Nanobody edits against cytidylate kinase

The target is cytidylate kinase from Methanoregula boonei: MRITVSGLPGSGTTSLSRYLSERYGFTMISAGEVFRQCAKEHNMELAEFGRLAEKDPAYDKMIDARQKEIAEKSDNIIVEGRLSGWMVENADLKIWLFAPISCRLDRIVFRDQIADVETAKAITLEREHCEAIRYQQYYSIDINDHSVYHLILNSEHWGVDDLGKIVAAAIDQLKKTPFAAS

The starting binder is a nanobody, numbered sequentially along its chain: DVQLVESGGGLVQAGGSLRLSCAASGFTISTVSMYWGRQAPGKGREWVSGIFISDGSIAYASSVKGRFTISRDNAKNTLYLQMNNLKPEDTALYYCAKDLQPGSYLENFDDYYYWGQGTQVTVSS

Predicted structure:
């Protein structure tokens, strides 16, 4: 079974992905791990490789293609990443984890020890805007088009255990009644 | 090669002013978001101010809003921070930072920035 977990920063995608990985014994891979692996293969520090990727879209496309390849050749895998639901076409379950901006900012502020919520908001919105432009430019993907996802969950009011149980019920149902080839 | 060189720090009395400069090389300052950060002794690095490339907007940390002004001179490829009405709590090592935009796979906040070496600002009471 192949599962993708996607969401904007601070949505809780890492926590949910780890929960599912532990519960089912699935391998977990993220776009960030693939990026770090690629940097090592080029004998570059992470920041140096990031600057190279800024200048040449071929690096972004290579990283996304590798994540797709690893996922498509693997079984029992969780693929965490902003674009993983778009890139992993043969995923059995594609999850988008939503949270309101105020909730996501509170998590980002706590995680990254940012002293000022207005500062965190400005930085987060700028980053999300720049990423959305790159997705449209590189792939003609609208990140706000959630039509590719089978399950959309709001993580604001649910702990990771609760979200994990909801997803487990979806997995149990898929084992009984797989999605039609529709 | 990307380089950021901060200057203009020093010792100043409370209520005084300083102007920090950040000379950038290896990229065009007007094509990316640019930030100032600072680190007080025994504390983590905090974001101070920024100019965002998406819409040209400017933002400030609440602790400096109304006292600090960020600006840039594209012809000199230089970022500035005008600091007025300085307070002892502004004492810190001040860093210039370039935003990194390498796509969808950077997850950690610290990975978003390329930082300069810093310039010391000390505000005496």
């Amino acid at each position: 079974m192949r599962i993708t977990v996607s969401g904007l920063p601070g949505s809780g995608t890492t926590s949910l992905s780890r929960y599912l990985s532990e519960r089912y014994g699935f391998t977990m891979i993220s776009a960030g791990e693939v990026f770090r692996q690629c940097a090592k293969e080029h004998n570059m520090e992470l920041a140096e490789f990031g600057r190279l990727a800024e200048k040449d879209p071929a690096y972004d496309k290579m990283i996304d293609a590798r994540q797709k390849e690893i996922a498509e050749k693997s079984d029992n895998i969780i693929v965490e990443g902003r674009l993983s639901g778009w890139m992993v076409e043969n995923a059995d379950l594609k999850i988008w984890l939503f949270a309101p901006i105020s909730c996501r900012l509170d998590r980002i502020v706590f995680r990254d020890q940012i002293a000022d919520v207005e500062t965190a908001k400005a930085i987060t919105l700028e980053r999300e805007h720049c990423e959305a432009i790159r997705y449209q430019q590189y792939y003609s993907i609208d990140i706000n088009d959630h039509s590719v996802y089978h399950l959309i969950l709001n993580s604001e009011h649910w702990g990771v255990d609760d979200l994990g149980k909801i997803v487990a019920a979806a997995i149990d149902q898929l084992k009984k009644t797989p999605f039609a080839a529709s | 090669d990307v380089q950021l060189v901060e200057s203009g720090g020093g010792l100043v009395q409370a209520g005084g002013s300083l102007r920090l400069s950040c000379a950038a090389s290896g990229f065009t300052i007007s094509t990316v978001s640019m930030y100032w950060g600072r680190q007080a002794p025994g504390k983590g690095r905090e974001w101070v101010s920024g100019i965002f490339i998406s819409d040209g907007s400017i933002a400030y940390a609440s602790s400096v809003k109304g006292r600090f002004t960020i600006s840039r001179d594209n012809a000199k490829n230089t970022l500035y921070l005008q600091m007025n009405n300085l307070k002892p709590e502004d004492t810190a090592l001040y860093y210039c930072a370039k935003d990194l935009q390498p796509g969808s796979y950077l997850e950690n906040f610290d990975d978003y920035y390329y930082w300069g070496q810093g310039t010391q600002v000390t505000v005496s009471s």

Every structure and every change in binding described here is computed, and none is measured.

1. True or false: with glutamine 101 to aspartate, proline 102 to valine and phenylalanine 109 to leucine, all in the CDR3 loop, the binder's predicted binding falls below the starting design's? False; it is predicted to bind far better. Asp101 gives up packing on target Cys130, but touches target Lys55 and forms a salt bridge with target Arg134. Val102 shifts its packing from target Ala53 to Gly50, and its backbone hydrogen-bonds to target Arg127 and Arg134. Leu109 keeps target Ile114 and Ile123 but loses Asp112. The new bonds to the arginines plausibly help, though no single edit can be credited. This mutant becomes the incumbent, on which further edits are made.

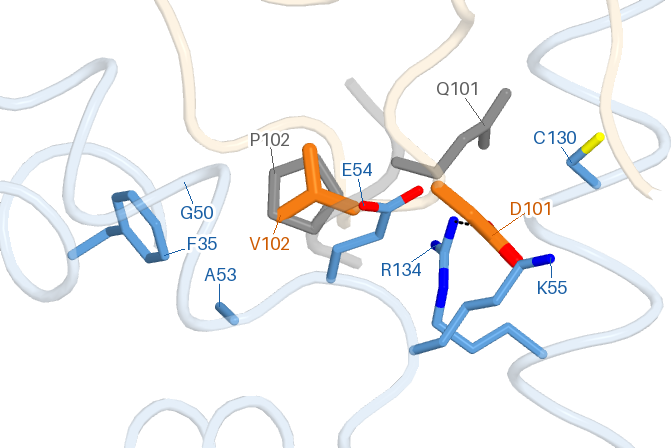
Glutamine 101 to aspartate and proline 102 to valine near target Gly50, Glu54, Lys55 and Arg134, with old side chains gray, new ones orange and target residues blue. These views use one predicted model apiece and draw its polar contacts as dashes; the text follows the consensus of the predictions, so the two can differ.

2. What's the verdict on serine 104 to tryptophan, leucine 109 to tryptophan and tyrosine 113 to isoleucine in CDR3? Unfavourable, with weaker predicted binding. Ser104 uses its hydroxyl to hydrogen-bond to target Arg82 and Glu131; Trp104 bonds to them only through its backbone, while lying against target Arg127 and Glu131. Trp109 keeps the leucine's packing and adds a backbone bond to target Arg127, and binder position 113 stays peripheral. Binder Glu107 loses its salt bridge with target Arg36. Bulky rings may fit this polar region poorly, but the edits cannot be separated.

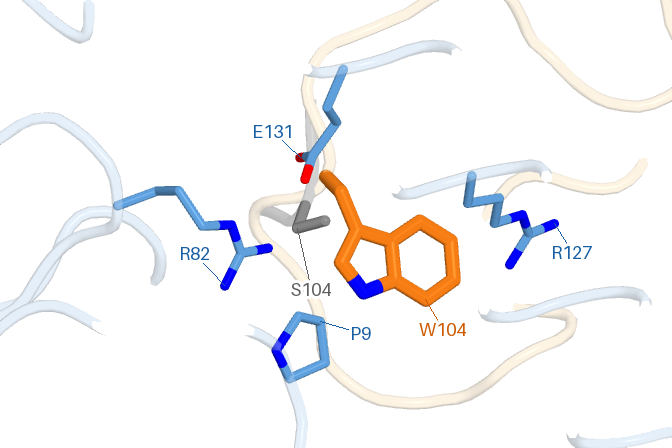
Serine 104 to tryptophan near target Arg82, Arg127 and Glu131.

3. Is a mutant with isoleucine 53 to asparagine in CDR2, plus aspartate 101 to glutamine and serine 104 to lysine in CDR3, worth pursuing? No, it is predicted to bind far worse. It cannot be placed reliably on the target, so its contacts are unknown. In the incumbent, the Ile53 backbone bonds to target Glu126, Asp101 pairs with target Arg134, and Ser104 bonds to target Arg82 and Glu131. Removing a negative charge and adding a positive one near these arginines could be responsible.

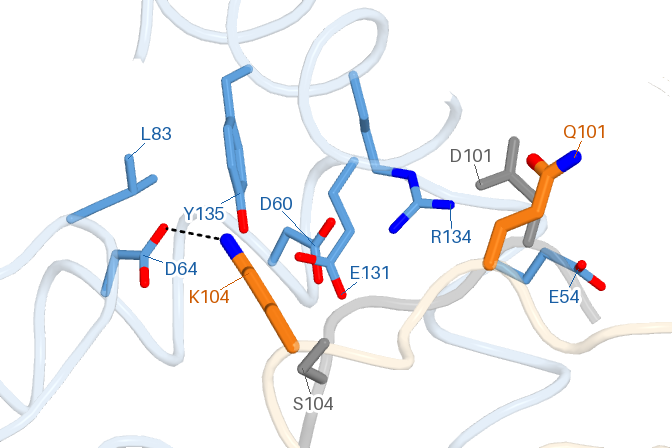
Serine 104 to lysine and aspartate 101 to glutamine, with target Glu54, Asp60, Glu131 and Arg134.

4. True or false: with valine 102 to aspartate in CDR3, the binder's modelled binding falls below the incumbent's? True, it is modelled to bind far less well, and no dependable arrangement emerges. Val102 rests against target Gly50. A carboxylate there probably pays too much to shed its water, even with target arginines nearby.

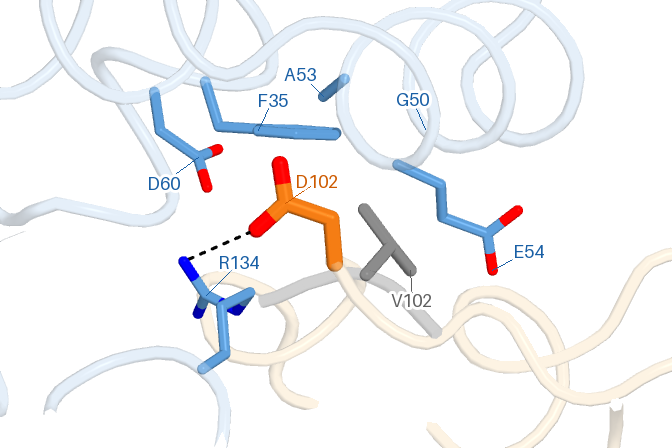
Valine 102 to aspartate, with target Phe35, Gly50, Glu54 and Arg134.

5. What's the verdict on tyrosine 105 to histidine in CDR3? Unfavourable, with far weaker computed binding and an uncertain binding geometry. Binder Tyr105 lies against target Ala31, Phe35 and Ile63. The smaller, more polar histidine ring presumably covers this hydrophobic patch poorly.

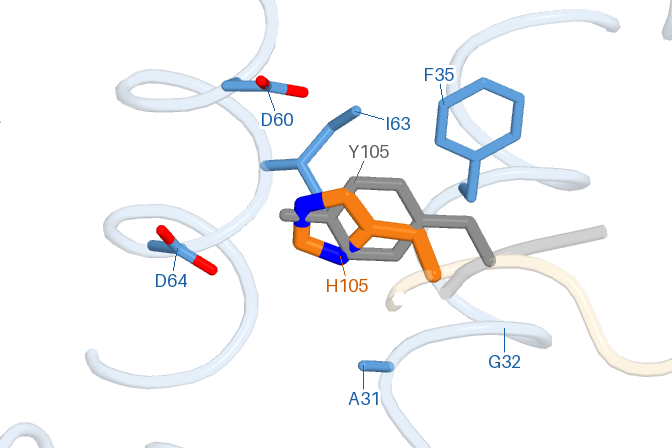
Tyrosine 105 to histidine, with target Ala31, Phe35, Asp60 and Ile63.

6. Is it worth pursuing tyrosine 35 to phenylalanine in CDR1, together with aspartate 101 to tyrosine and tyrosine 112 to aspartate in CDR3? No, predicted binding is far worse, and the complex is too uncertain to read contacts from. Binder Tyr35 only grazes target Glu126, whereas Asp101 pairs with target Arg134 and Tyr112 leans on target Arg127. The CDR3 edits therefore seem the likelier causes, though neither is tested alone.

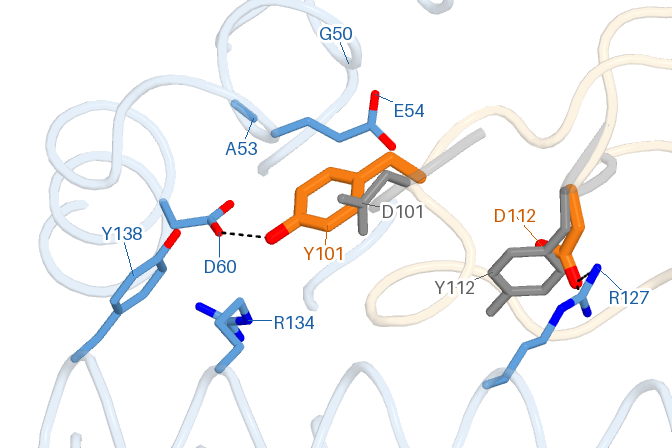
Aspartate 101 to tyrosine and tyrosine 112 to aspartate, with the old binder laid onto the new pose and target Glu54, Arg127 and Arg134 drawn.

7. True or false: with leucine 106 to phenylalanine in CDR3, the binder is expected to bind less well than the incumbent? False; it is now expected to bind better. Phe106 touches target Phe35 and Leu46, just as the leucine does, and neighbouring binder Tyr105 gains a hydrogen bond to target Asp60. The broader aromatic side chain probably fills the same hydrophobic site more fully. This mutant becomes the incumbent.

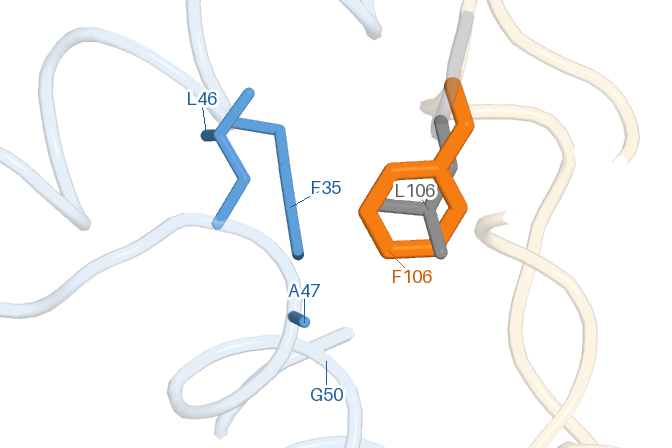
Leucine 106 to phenylalanine near target Phe35 and Leu46.

8. What's the verdict on tyrosine 35 to arginine in CDR1, phenylalanine 52 to tyrosine in CDR2 and aspartate 99 to tyrosine in CDR3? Unfavourable: modelled binding weakens. Binder positions 35 and 99 go from marginal contact to real packing, Arg35 against target Ile123 and Tyr99 against target Glu126, Arg127 and Cys130. Tyr52 keeps target Ala122 and Glu126. However, binder Ser54 and Ser62 lose side-chain hydrogen bonds to target Glu126 and Asp116 respectively, which may outweigh the added packing. Which edit is responsible is unresolved.

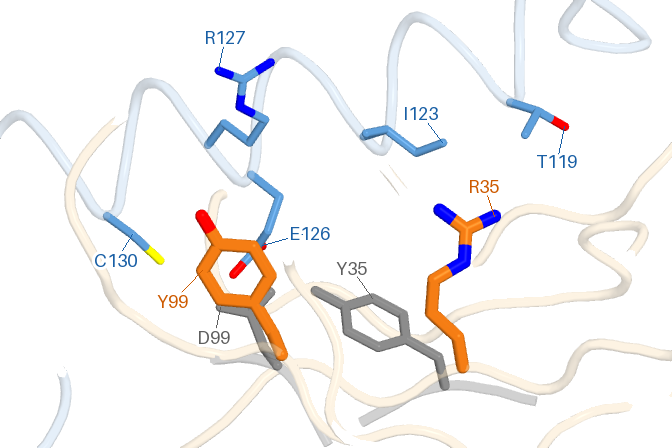
Aspartate 99 to tyrosine and tyrosine 35 to arginine near target Ile123, Glu126, Arg127 and Cys130.

9. Is the isoleucine 29 to phenylalanine mutant, in CDR1, worth pursuing? No, it is predicted to bind worse. Neither side chain makes lasting contact with the target, so direct contacts do not explain this. The backbone bond from binder Ile53 to target Glu126 disappears, suggesting that the larger ring may shift the neighbouring loops.

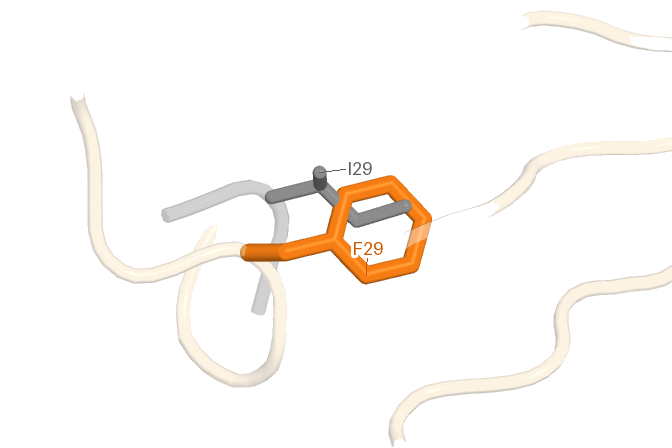
Isoleucine 29 to phenylalanine, with no target residue close enough to draw.

10. True or false: with aspartate 101 to glutamate in CDR3, computed binding falls below the incumbent's? True, it is computed to bind less well. Glu101 keeps the backbone bond to target Glu54 but loses both the salt bridge and the backbone bond to target Arg134. Its carboxylate now lies near the like charge of target Glu54. Since the edit preserves charge, side-chain length appears to decide which partner the acid meets.

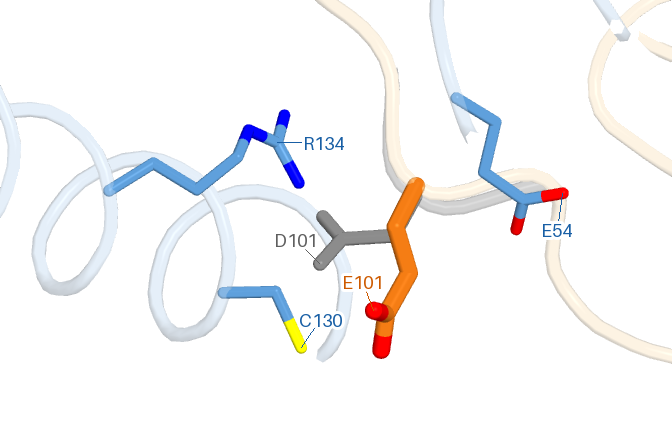
Aspartate 101 to glutamate near target Glu54, Cys130 and Arg134.

11. What's the verdict on threonine 31 to glycine in CDR1, with aspartate 101 to glycine and tyrosine 113 to histidine in CDR3? Unfavourable, with far weaker predicted binding. Gly101 retains a backbone bond to target Arg134, but loses the salt bridge and the bond to target Glu54. Binder position 31 has no stable contact either way, and His113 gives up a faint touch on target Ile123. Binder Ser104 also loses its side-chain hydrogen bonds. A looser CDR3 without its aspartate anchor is a plausible cause, though the other edits may contribute.

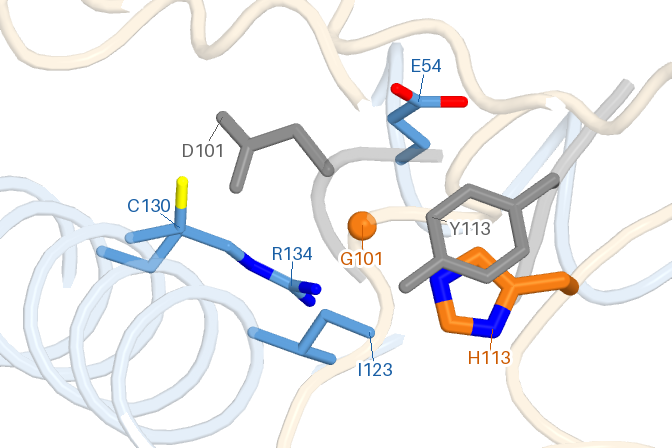
Aspartate 101 to glycine and tyrosine 113 to histidine, with target Glu54, Ile123 and Arg134.

12. Is tyrosine 35 to lysine, in CDR1, worth pursuing? Not for binding, which is predicted to be about the same. The tyrosine brushes target Glu126, and the lysine brushes target Ile123. Packing gained by binder Ser33 and Phe52 may offset hydrogen bonds lost by binder Ser62 and Tyr105. The incumbent keeps its tyrosine.

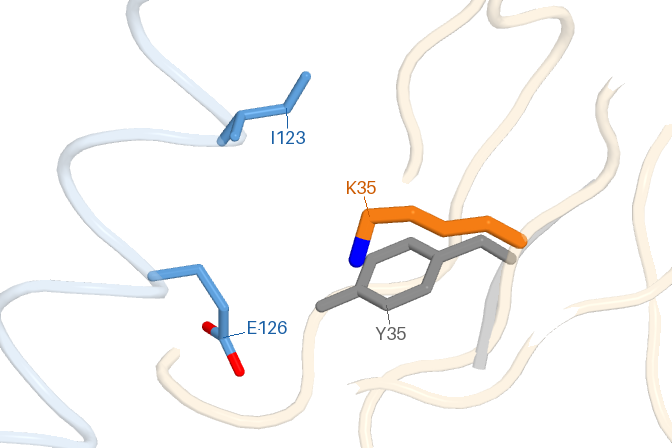
Tyrosine 35 to lysine near target Ile123 and Glu126.

13. True or false: with asparagine 108 to histidine in CDR3, the binder is predicted to bind less well than the incumbent? False; predicted binding improves. Asn108 has no consistent partner, whereas His108 rests against target Asp112 and hydrogen-bonds to it. The larger polar ring apparently reaches a carboxylate that the amide misses. Binder Tyr35 and Phe52 also gain packing on target Ile123, although binder Glu107 loses its salt bridge with target Arg36. This mutant becomes the incumbent.

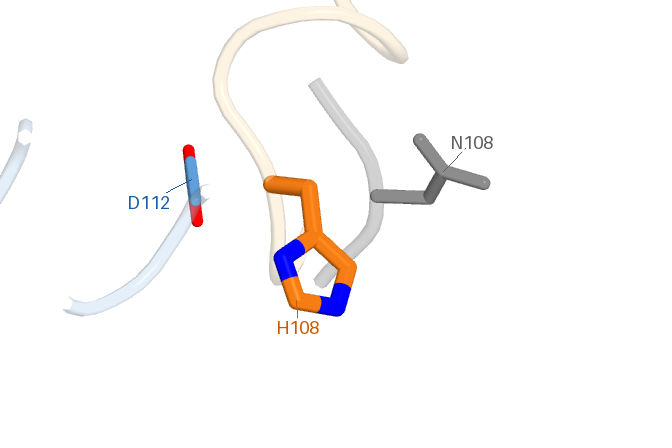
Asparagine 108 to histidine near target Asp112.

14. What's the verdict on tyrosine 112 to arginine in CDR3? Unfavourable: modelled binding is far weaker. Like the tyrosine, binder Arg112 lies against target Arg127, but now positive charges meet. It gains a salt bridge with target Glu131, while binder Tyr35 loses target Ile123 and binder Ala61 and Ser62 lose contacts with target Asp116. The repulsion and these losses probably outweigh the new bridge.

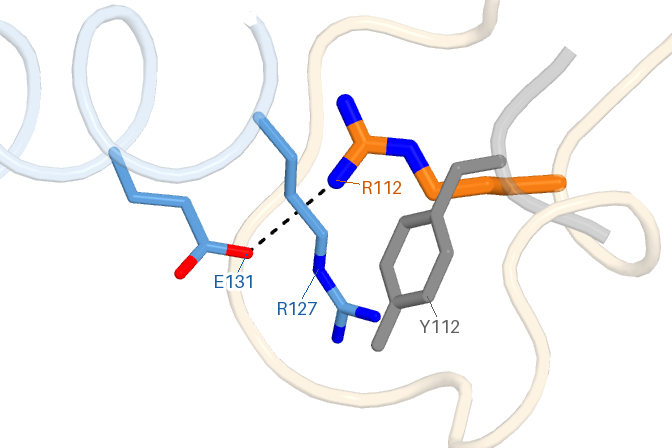
Tyrosine 112 to arginine near target Arg127 and Glu131.

The best design is mutant 13, predicted to bind far better than the start. It carries Asp101, Val102, Phe106, His108 and Leu109: DVQLVESGGGLVQAGGSLRLSCAASGFTISTVSMYWGRQAPGKGREWVSGIFISDGSIAYASSVKGRFTISRDNAKNTLYLQMNNLKPEDTALYYCAKDLDVGSYFEHLDDYYYWGQGTQVTVSS

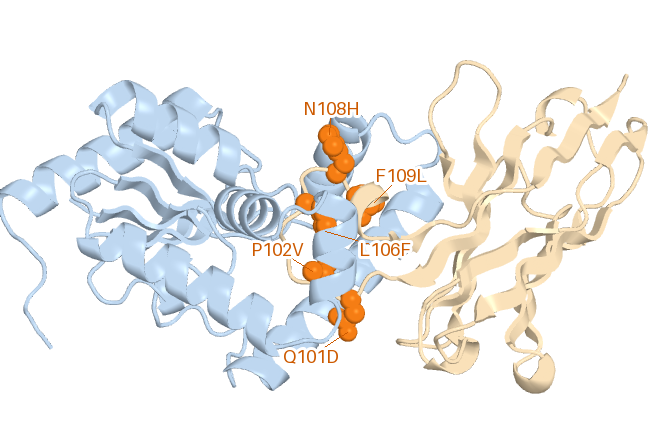
The final complex, with the target pale blue, the binder pale orange and side chains that differ from the start as orange spheres.

The predictions favour an interface carried mainly by CDR3. They favour large aromatic rings at binder positions 105 and 106, against the hydrophobic patch around target Phe35. They also favour a short acid at 101 for target Arg134, a small nonpolar residue at 102, histidine at 108 for target Asp112, and an uncharged aromatic at 112 against target Arg127. Binder Ser104 and Leu109 look worth keeping, though that evidence comes from combined edits. Outside CDR3, binder Ser33 and Ser54 hydrogen-bond to target Glu126, while binder Trp47 and Phe52 cover target Ile123.

On the binder, the predictions disfavour lengthening the acid at 101, aspartate at 102, histidine at 105, arginine at 112 and phenylalanine at 29. Acidic and basic residues lie close together on this target, so a charge is expected to help most where it reaches its partner without approaching a like charge.